The target is a Knr4/Smi1-like domain-containing protein from Bacteroidota.

Target sequence: MKVNEVIDLIKSTYPDSWFKEVNQEWIKEIESKYSELPKNLKTLYNQLGYGGIGPSHYAIHVLMEPEEIYDPLTAKELAGKLIVGDDFAGCCYAYDTQDNWQFGYIEHTGEFESLEGVYSDFIDFLRALATNEKE

Starting nanobody, numbered sequentially along the chain: QVQLQESGGGLVQPGGSLRLSCAASGSGFSILYMGWYRQDPGKGRELVALIRSDGITDYAGSVKGRFTISRDNAKNTVYLEMSSLKPEDTAVYYCNAKTLDEDEEFKYFWGQGTQVTVSS

Modelled complex:
Amino acid sequence: MKVNEVIDLIKSTYPDSWFKEVNQEWIKEIESKYSELPKNLKTLYNQLGYGGIGPSHYAIHVLMEPEEIYDPLTAKELAGKLIVGDDFAGCCYAYDTQDNWQFGYIEHTGEFESLEGVYSDFIDFLRALATNEKE
Amino acid sequence: QVQLQESGGGLVQPGGSLRLSCAASGSGFSILYMGWYRQDPGKGRELVALIRSDGITDYAGSVKGRFTISRDNAKNTVYLEMSSLKPEDTAVYYCNAKTLDEDEEFKYFWGQGTQVTVSS
Repeated sequence: MKVNEVIDLIKSTYPDSWFKEVNQEWIKEIESKYSELPKNLKTLYNQLGYGGIGPSHYAIHVLMEPEEIYDPLTAKELAGKLIVGDDFAGCCYAYDTQDNWQFGYIEHTGEFESLEGVYSDFIDFLRALATNEKE
Repeated sequence: QVQLQESGGGLVQPGGSLRLSCAASGSGFSILYMGWYRQDPGKGRELVALIRSDGITDYAGSVKGRFTISRDNAKNTVYLEMSSLKPEDTAVYYCNAKTLDEDEEFKYFWGQGTQVTVSS
């Protein structure tokens, strides 16, 4: 499913959602510090942005660093994992910039687990969320 | 700017009960989520219980049926009622809030922590 089709599905499934334009200077800073974003993630930020899917259901983040979210010990162990989503149920979703931007999640214990073979990327996860196929 | 203040920790015998409170103060934000985490020395903080702004709650498996999270929206305060306490519940408990500020930016905040000790 293309990124624009997933965006349309999110908006139709969660009409209370809100989205804000991404600061492109932040994207440049991230790419300078780490590496170029995955193509689909750039497309998501350019065509949708970041915000809330439903009032308190899920957040789309603009590559938050672990120190913004986690305690210092957990954040240190998560160096190089950039947070793109929060389910508000104990897990954040992240890319591992130090492993070819592999998509995964950070479980309630603060450990990163790859979702390789389950979801191809964050956009595929969002598709599954919007079709009630998540998990 | 959000400030979180925990209270209610202490020393209790196994099988006992405690009620933790976390009051959120400040202006220019809305709270999307409040949660309780606990931390053993030398480890990261683990989720214990959460409550979302829509009232949905969830719990770590180890505390289900023993702990109850609740919220007083008028006071911006969450409570963790802990019963049937066990020695393995001994930890520093931290309040966490996930917020949205007036500039539509997500911000995450931690309290200072409150010690819970379960010992005979």

All structures and binding effects described here are predicted by computer, not measured in a laboratory.

Problem: The starting design is the first running best. In its CDR3, L100 rests against target W18, while Y108 hydrogen-bonds to target H61 and D86 and contacts I69. Predict the outcome of L100S+Y108S on complex formation.

Solution: Complex formation is predicted to be strongly disfavoured, and no reliable pose emerges. Serine is probably too short to replace these contacts, though the two effects cannot be separated.

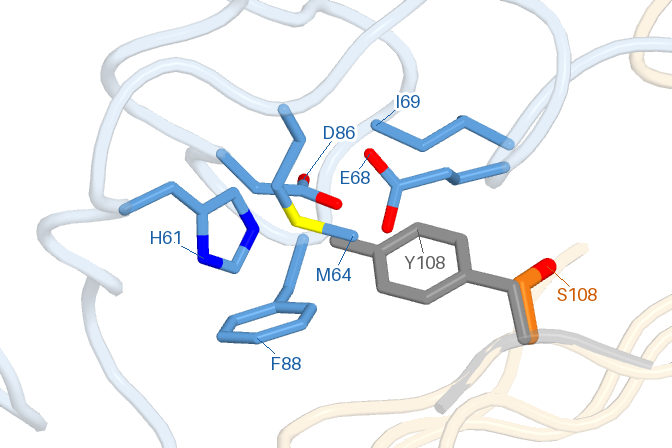
Y108S overlaid on the earlier pose near target H61, I69 and D86, with the old side chain gray, the new one orange and target residues blue. In every panel, a dashed line is a polar contact in that particular model; a bond that most other predictions lack is treated as absent in the text.

Problem: Binder F106, in CDR3, nestles among target W18, G51, A59 and H61. Imagine changing the running best only by F106L. How would predicted affinity compare?

Solution: Predicted affinity is much lower. Leucine touches target H61 and F88 but loses W18, G51 and A59, suggesting that this site needs the shape of a phenyl ring as well as hydrophobicity.

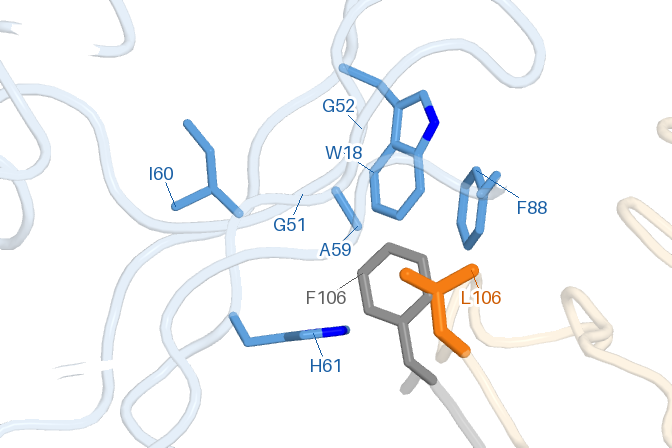
F106L among target W18, G51, A59, H61 and F88.

Problem: Binder R52, in CDR2, lies against target F88. Is the R52F version predicted to be a better binder?

Solution: No, it is predicted to be poorer. Phenylalanine still meets target F88, while binder E105 loses its hydrogen bond to target Y50. Arginine may suit the polar surroundings better, but the contacts offer no clear explanation.

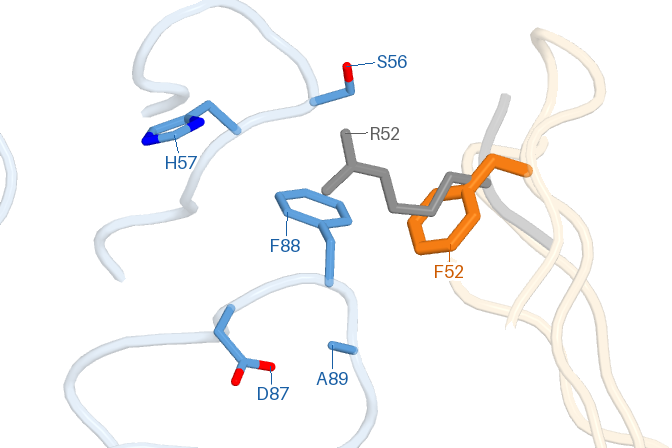
R52F near target S56, H57 and F88.

Problem: Binder F106 sits by target W18 and A59, and binder Y108 bonds to target H61 and D86. If F106K+Y108N were made, would you expect a stronger or weaker binder?

Solution: Much weaker, by prediction, with no dependable placement on the target. Burying a charge at 106 and shortening 108 could each be costly.

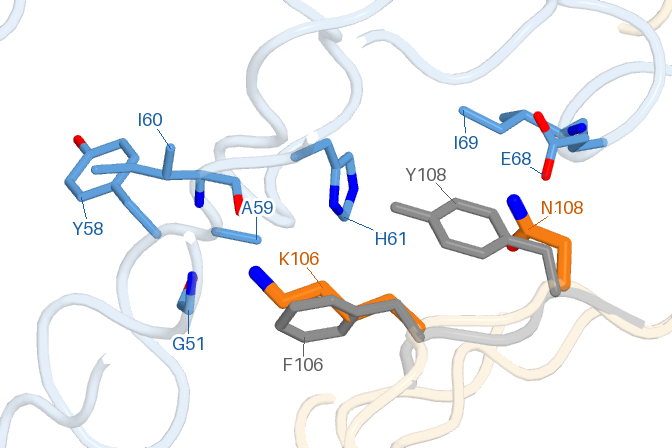
F106K+Y108N overlaid on the earlier pose near target A59, H61 and I69.

Problem: Binder Y33, in CDR1, touches target F88, and binder E104, in CDR3, touches target W18. Would you expect Y33D+E104L to destabilise the complex?

Solution: No, the complex is predicted to be stabilised, and this becomes the running best. D33 still touches target F88, while L104 contacts target W18 and makes a backbone hydrogen bond to K20. Binder L32 and L100 also reach target H57, and binder R52 bonds to the target's D87 backbone. Leucine plausibly suits a tryptophan face better than glutamate does, but neither substitution is isolated.

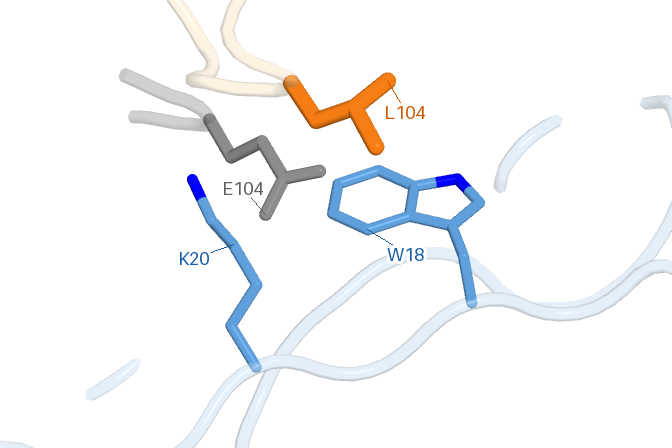
E104L beside target W18 and K20.

Problem: Binder L50, in CDR2, contacts target A89, and binder F106 occupies its site by target W18 and H61. Predict the outcome of L50F+F106E on complex formation.

Solution: Complex formation is predicted to be heavily disfavoured, and the pose is uncertain. A carboxylate probably fits poorly in the largely nonpolar site at 106; the part played by L50F is unknown.

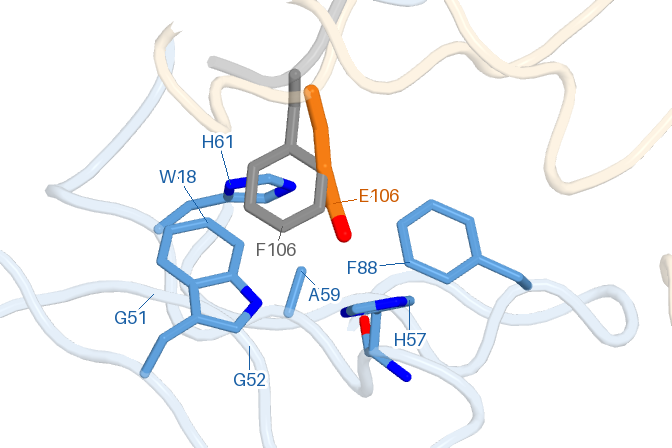
F106E overlaid on the earlier pose near target W18, A59 and H61.

Problem: Binder F106 and Y108 both meet target H61, and Y108 also touches target I69. Imagine a version differing only by F106L+Y108H. How would predicted affinity compare?

Solution: Predicted affinity is far lower, without a credible pose. F106L was damaging alone, so this says little about histidine at 108.

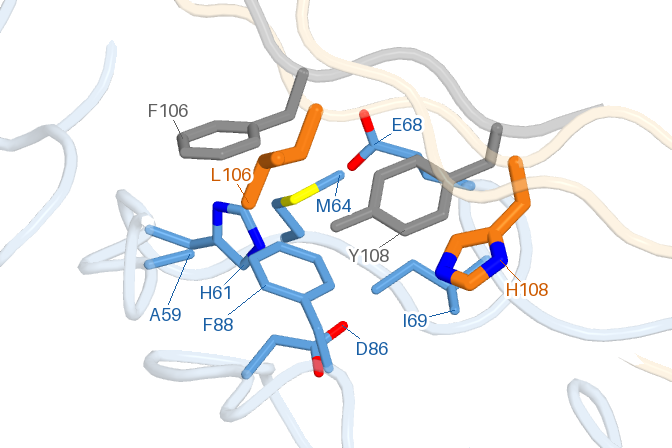
F106L+Y108H overlaid on the earlier pose near target H61, I69 and D86.

Problem: Binder L32, in CDR1, touches target H57 and F88. Binder K98, in CDR3, touches target F88 and forms a salt bridge with D86. Is L32F+K98N predicted to be a better binder?

Solution: No, it is predicted to be much poorer, and its position on the target is unresolved. Crowding at 32, the missing charge at 98, or their combination could be responsible.

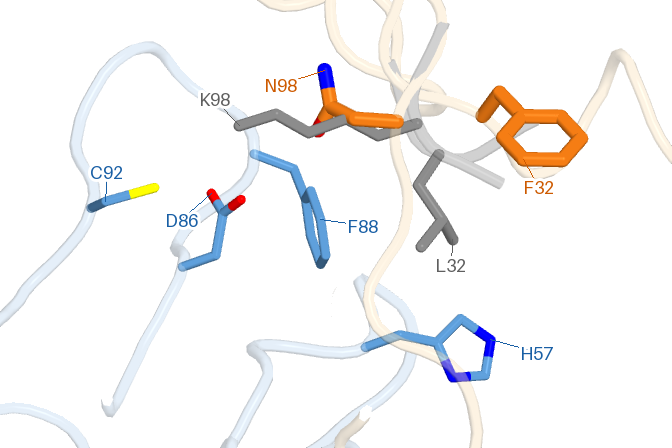
L32F+K98N overlaid on the earlier pose near target H57, D86 and F88.

Problem: Binder D103, in CDR3, hydrogen-bonds through its backbone to target K20. If D103E were made, would you expect a stronger or weaker binder?

Solution: Neither; predicted binding is comparable, and the running best stands. The bond persists, as expected for a contact made by the main chain.

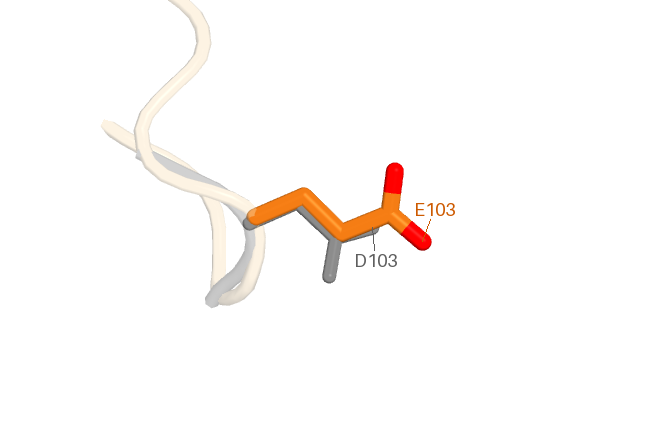
D103E, with no target residue near enough to be drawn.

Problem: Binder E105, in CDR3, forms a salt bridge with target K20 and a hydrogen bond with Y50. Would you expect E105Q to destabilise the complex?

Solution: No, predicted stability stays about the same, and the substitution is not kept. Glutamine retains the bond to target Y50, which binder L104 and F106 now also contact, while contacts with target H57 and D87 lapse. The salt bridge appears dispensable.

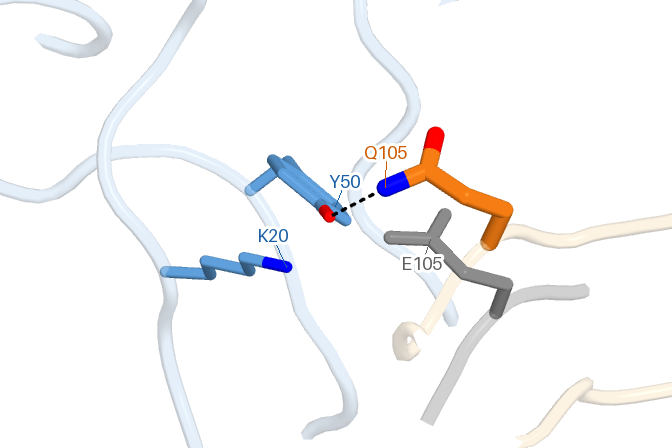
E105Q beside target K20 and Y50.

Problem: Binder D58, in CDR2, only grazes target A89 and G90. Predict the outcome of D58V on complex formation.

Solution: Complex formation is predicted to be favoured, giving a new running best. Valine settles against target A89, and this small nonpolar patch probably prefers it to a charge. Elsewhere, binder L104 and F106 gain target Y50, binder R52 swaps its bond from target D87 to H57, and binder D33 drifts from target F88.

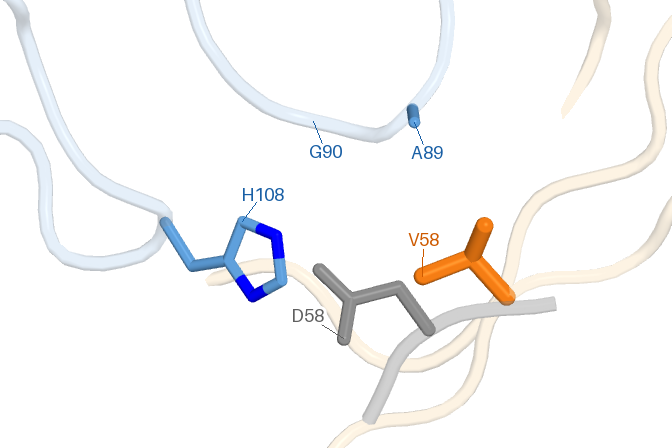
D58V near target A89, G90 and H108.

Problem: Binder D33 now scarcely reaches target F88, and binder D103 keeps its backbone bond to target K20. Imagine a version differing only by D33Y+D103E. How would predicted affinity compare?

Solution: Predicted affinity is higher, and both substitutions enter the running best. The restored tyrosine lies against target F88 and hydrogen-bonds to D86. Binder K98 gains a bond to target H61, and binder Y108 reaches target M64. Since D103E alone was neutral earlier, tyrosine is the likelier cause: it offers a ring and a hydrogen-bond donor where aspartate faced another acid.

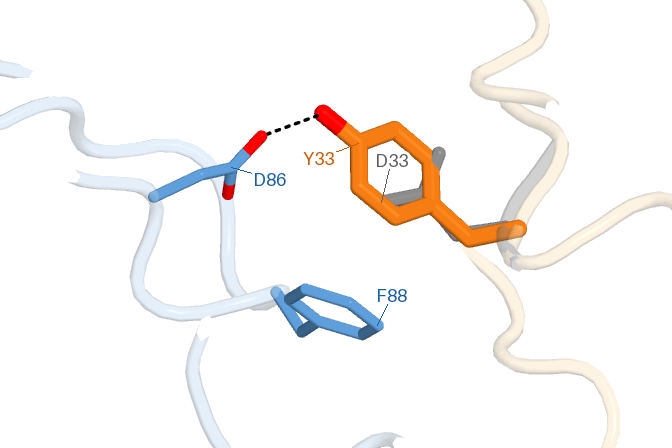
D33Y beside target D86 and F88.

Problem: Binder L100 leans on target W18. Is the L100T version predicted to be a better binder?

Solution: No, the two are predicted to be on par, so leucine stays. Threonine still reaches target W18, suggesting that this contact does not need a large hydrophobic side chain.

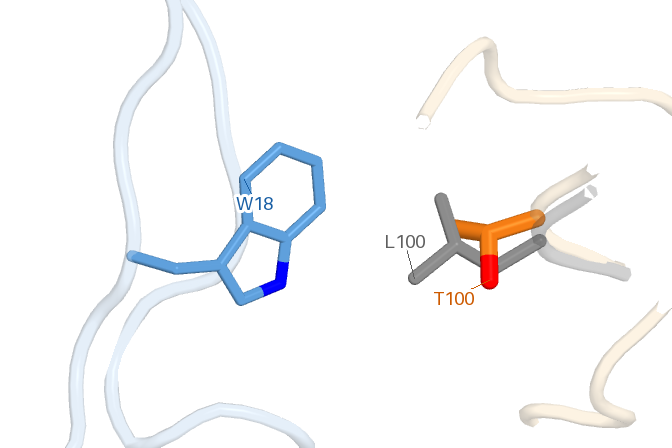
L100T beside target W18.

Problem: Binder Y33 engages target D86 and F88, while binder F106 contacts target W18, Y50, G51, A59 and H61. If Y33W+F106Y were made, would you expect a stronger or weaker binder?

Solution: Far weaker, by prediction. W33 keeps target F88 but loses D86, and Y106 gives up target Y50 and G51 while gaining F88. Binder L32 and R52 also lose target F88. Either enlarged side chain may disturb a close fit.

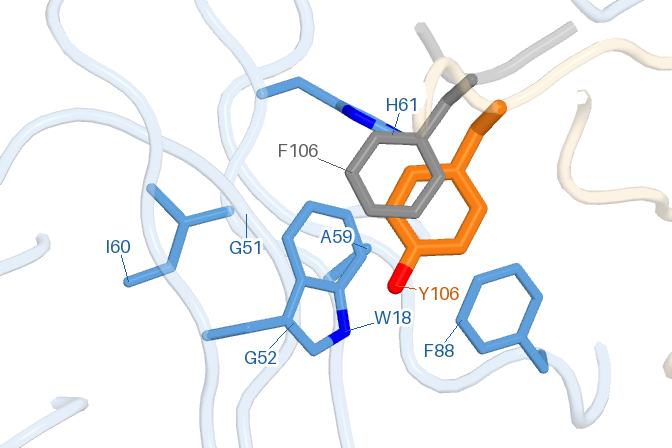
F106Y among target W18, G51, A59, H61 and F88.

Problem: Binder K98 pairs with target D86, bonds to H61 and touches F88; binder L100 contacts target W18. Would you expect K98N+L100R to destabilise the complex?

Solution: No, predicted stability is roughly unchanged, and the running best is retained. N98 hydrogen-bonds to target D86, R100 lies against target W18, and binder E105 regains target K20 and Y50. The salt bridge at 98 is thus replaceable here, which casts suspicion on L32F in the earlier pairing, although the backgrounds differ.

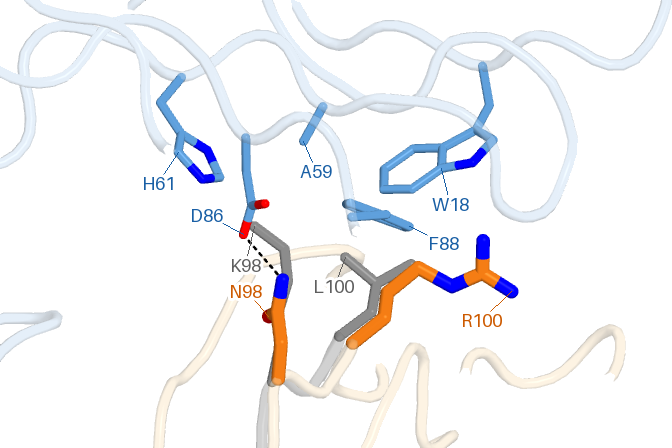
K98N+L100R near target W18, H61, D86 and F88.

Problem: Binder L32 touches target F88, and binder E105 just brushes target Y50. Predict the outcome of L32I+E105Y on complex formation.

Solution: Complex formation is predicted to be disfavoured. I32 keeps target F88 and Y105 rests on target Y50, but binder Y33 loses target D86 and binder K98 loses its bond to target H61. Those losses may outweigh the added packing; which substitution causes them is unclear.

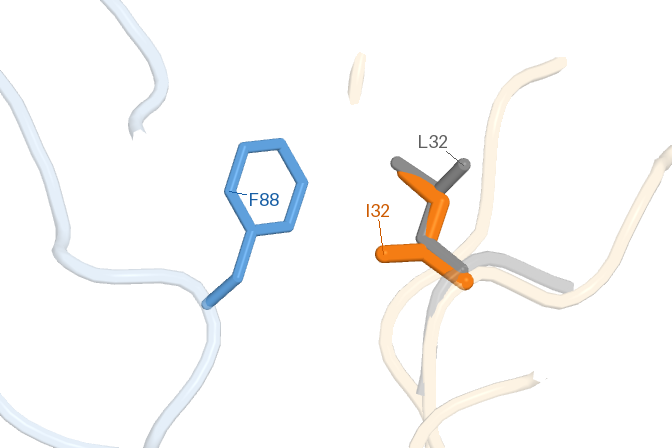
L32I beside target F88.

Problem: Binder F106 fills the site by target W18 and G51. Binder Y108 bonds to target H61 and D86 and touches M64 and I69. Imagine a version differing only by F106W+Y108F. How would predicted affinity compare?

Solution: Predicted affinity is much lower. W106 adds a bond to the target's G51 backbone but loses Y50. F108 retains target M64 and I69 but, lacking a hydroxyl, forfeits its hydrogen bonds. Binder Y33 also loses target D86. Extra bulk at 106 and the missing hydroxyl are both plausible causes.

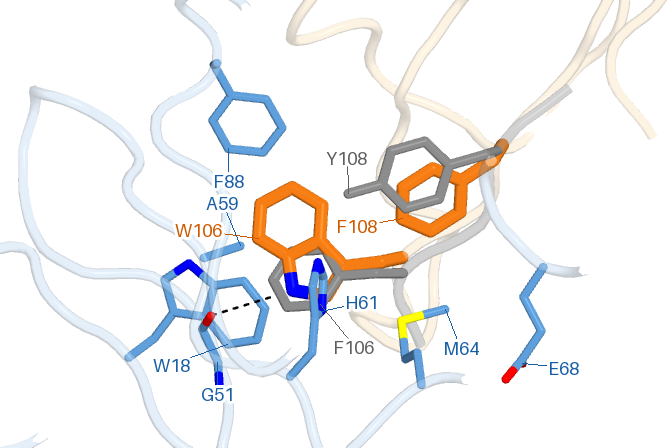
F106W+Y108F near target W18, G51, H61 and M64.

The best design overall carries D58V+D103E+E104L, with Y33 restored. It has a confidently modelled interface and is predicted to bind far better than the start.

Final sequence: QVQLQESGGGLVQPGGSLRLSCAASGSGFSILYMGWYRQDPGKGRELVALIRSDGITVYAGSVKGRFTISRDNAKNTVYLEMSSLKPEDTAVYYCNAKTLDEELEFKYFWGQGTQVTVSS

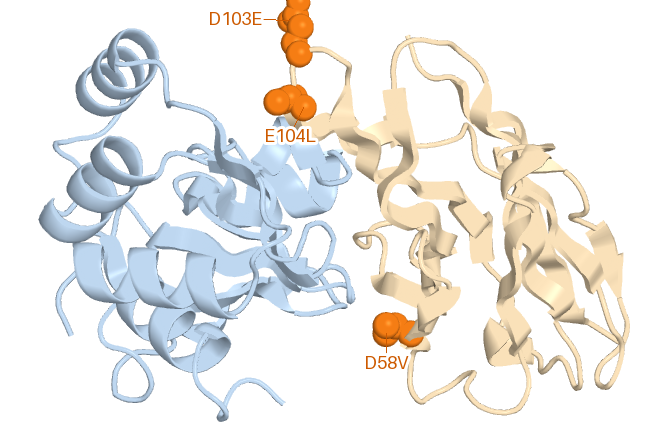
The final complex, with the target pale blue, the binder pale orange and side chains that differ from the start as orange spheres.

Against this target, the predictions favour phenylalanine at binder 106, among target W18, G51, A59 and H61. Every variant replacing it fared far worse, whether with leucine, a charge or a larger aromatic. They also favour tyrosines at binder 33 and 108, whose rings meet target F88 and I69 respectively and whose hydroxyls can bond to target D86, although 108 was never changed alone.

Around this core, the predictions favour valine at binder 58 against target A89, probably leucine at binder 104 against target W18, and keeping binder L32 and R52 beside target F88. Binder framework residues R45, L47 and W110 contact target D71, H108 and Y70 respectively, but were never varied. Binder 98, 100, 103 and 105 tolerate some change, and the salt bridges appear less important than fit. Avoid acids at binder 33 and 58, phenylalanine at 52, and substitutions that disturb the site around 106 or the hydrogen bonds to target H61 and D86.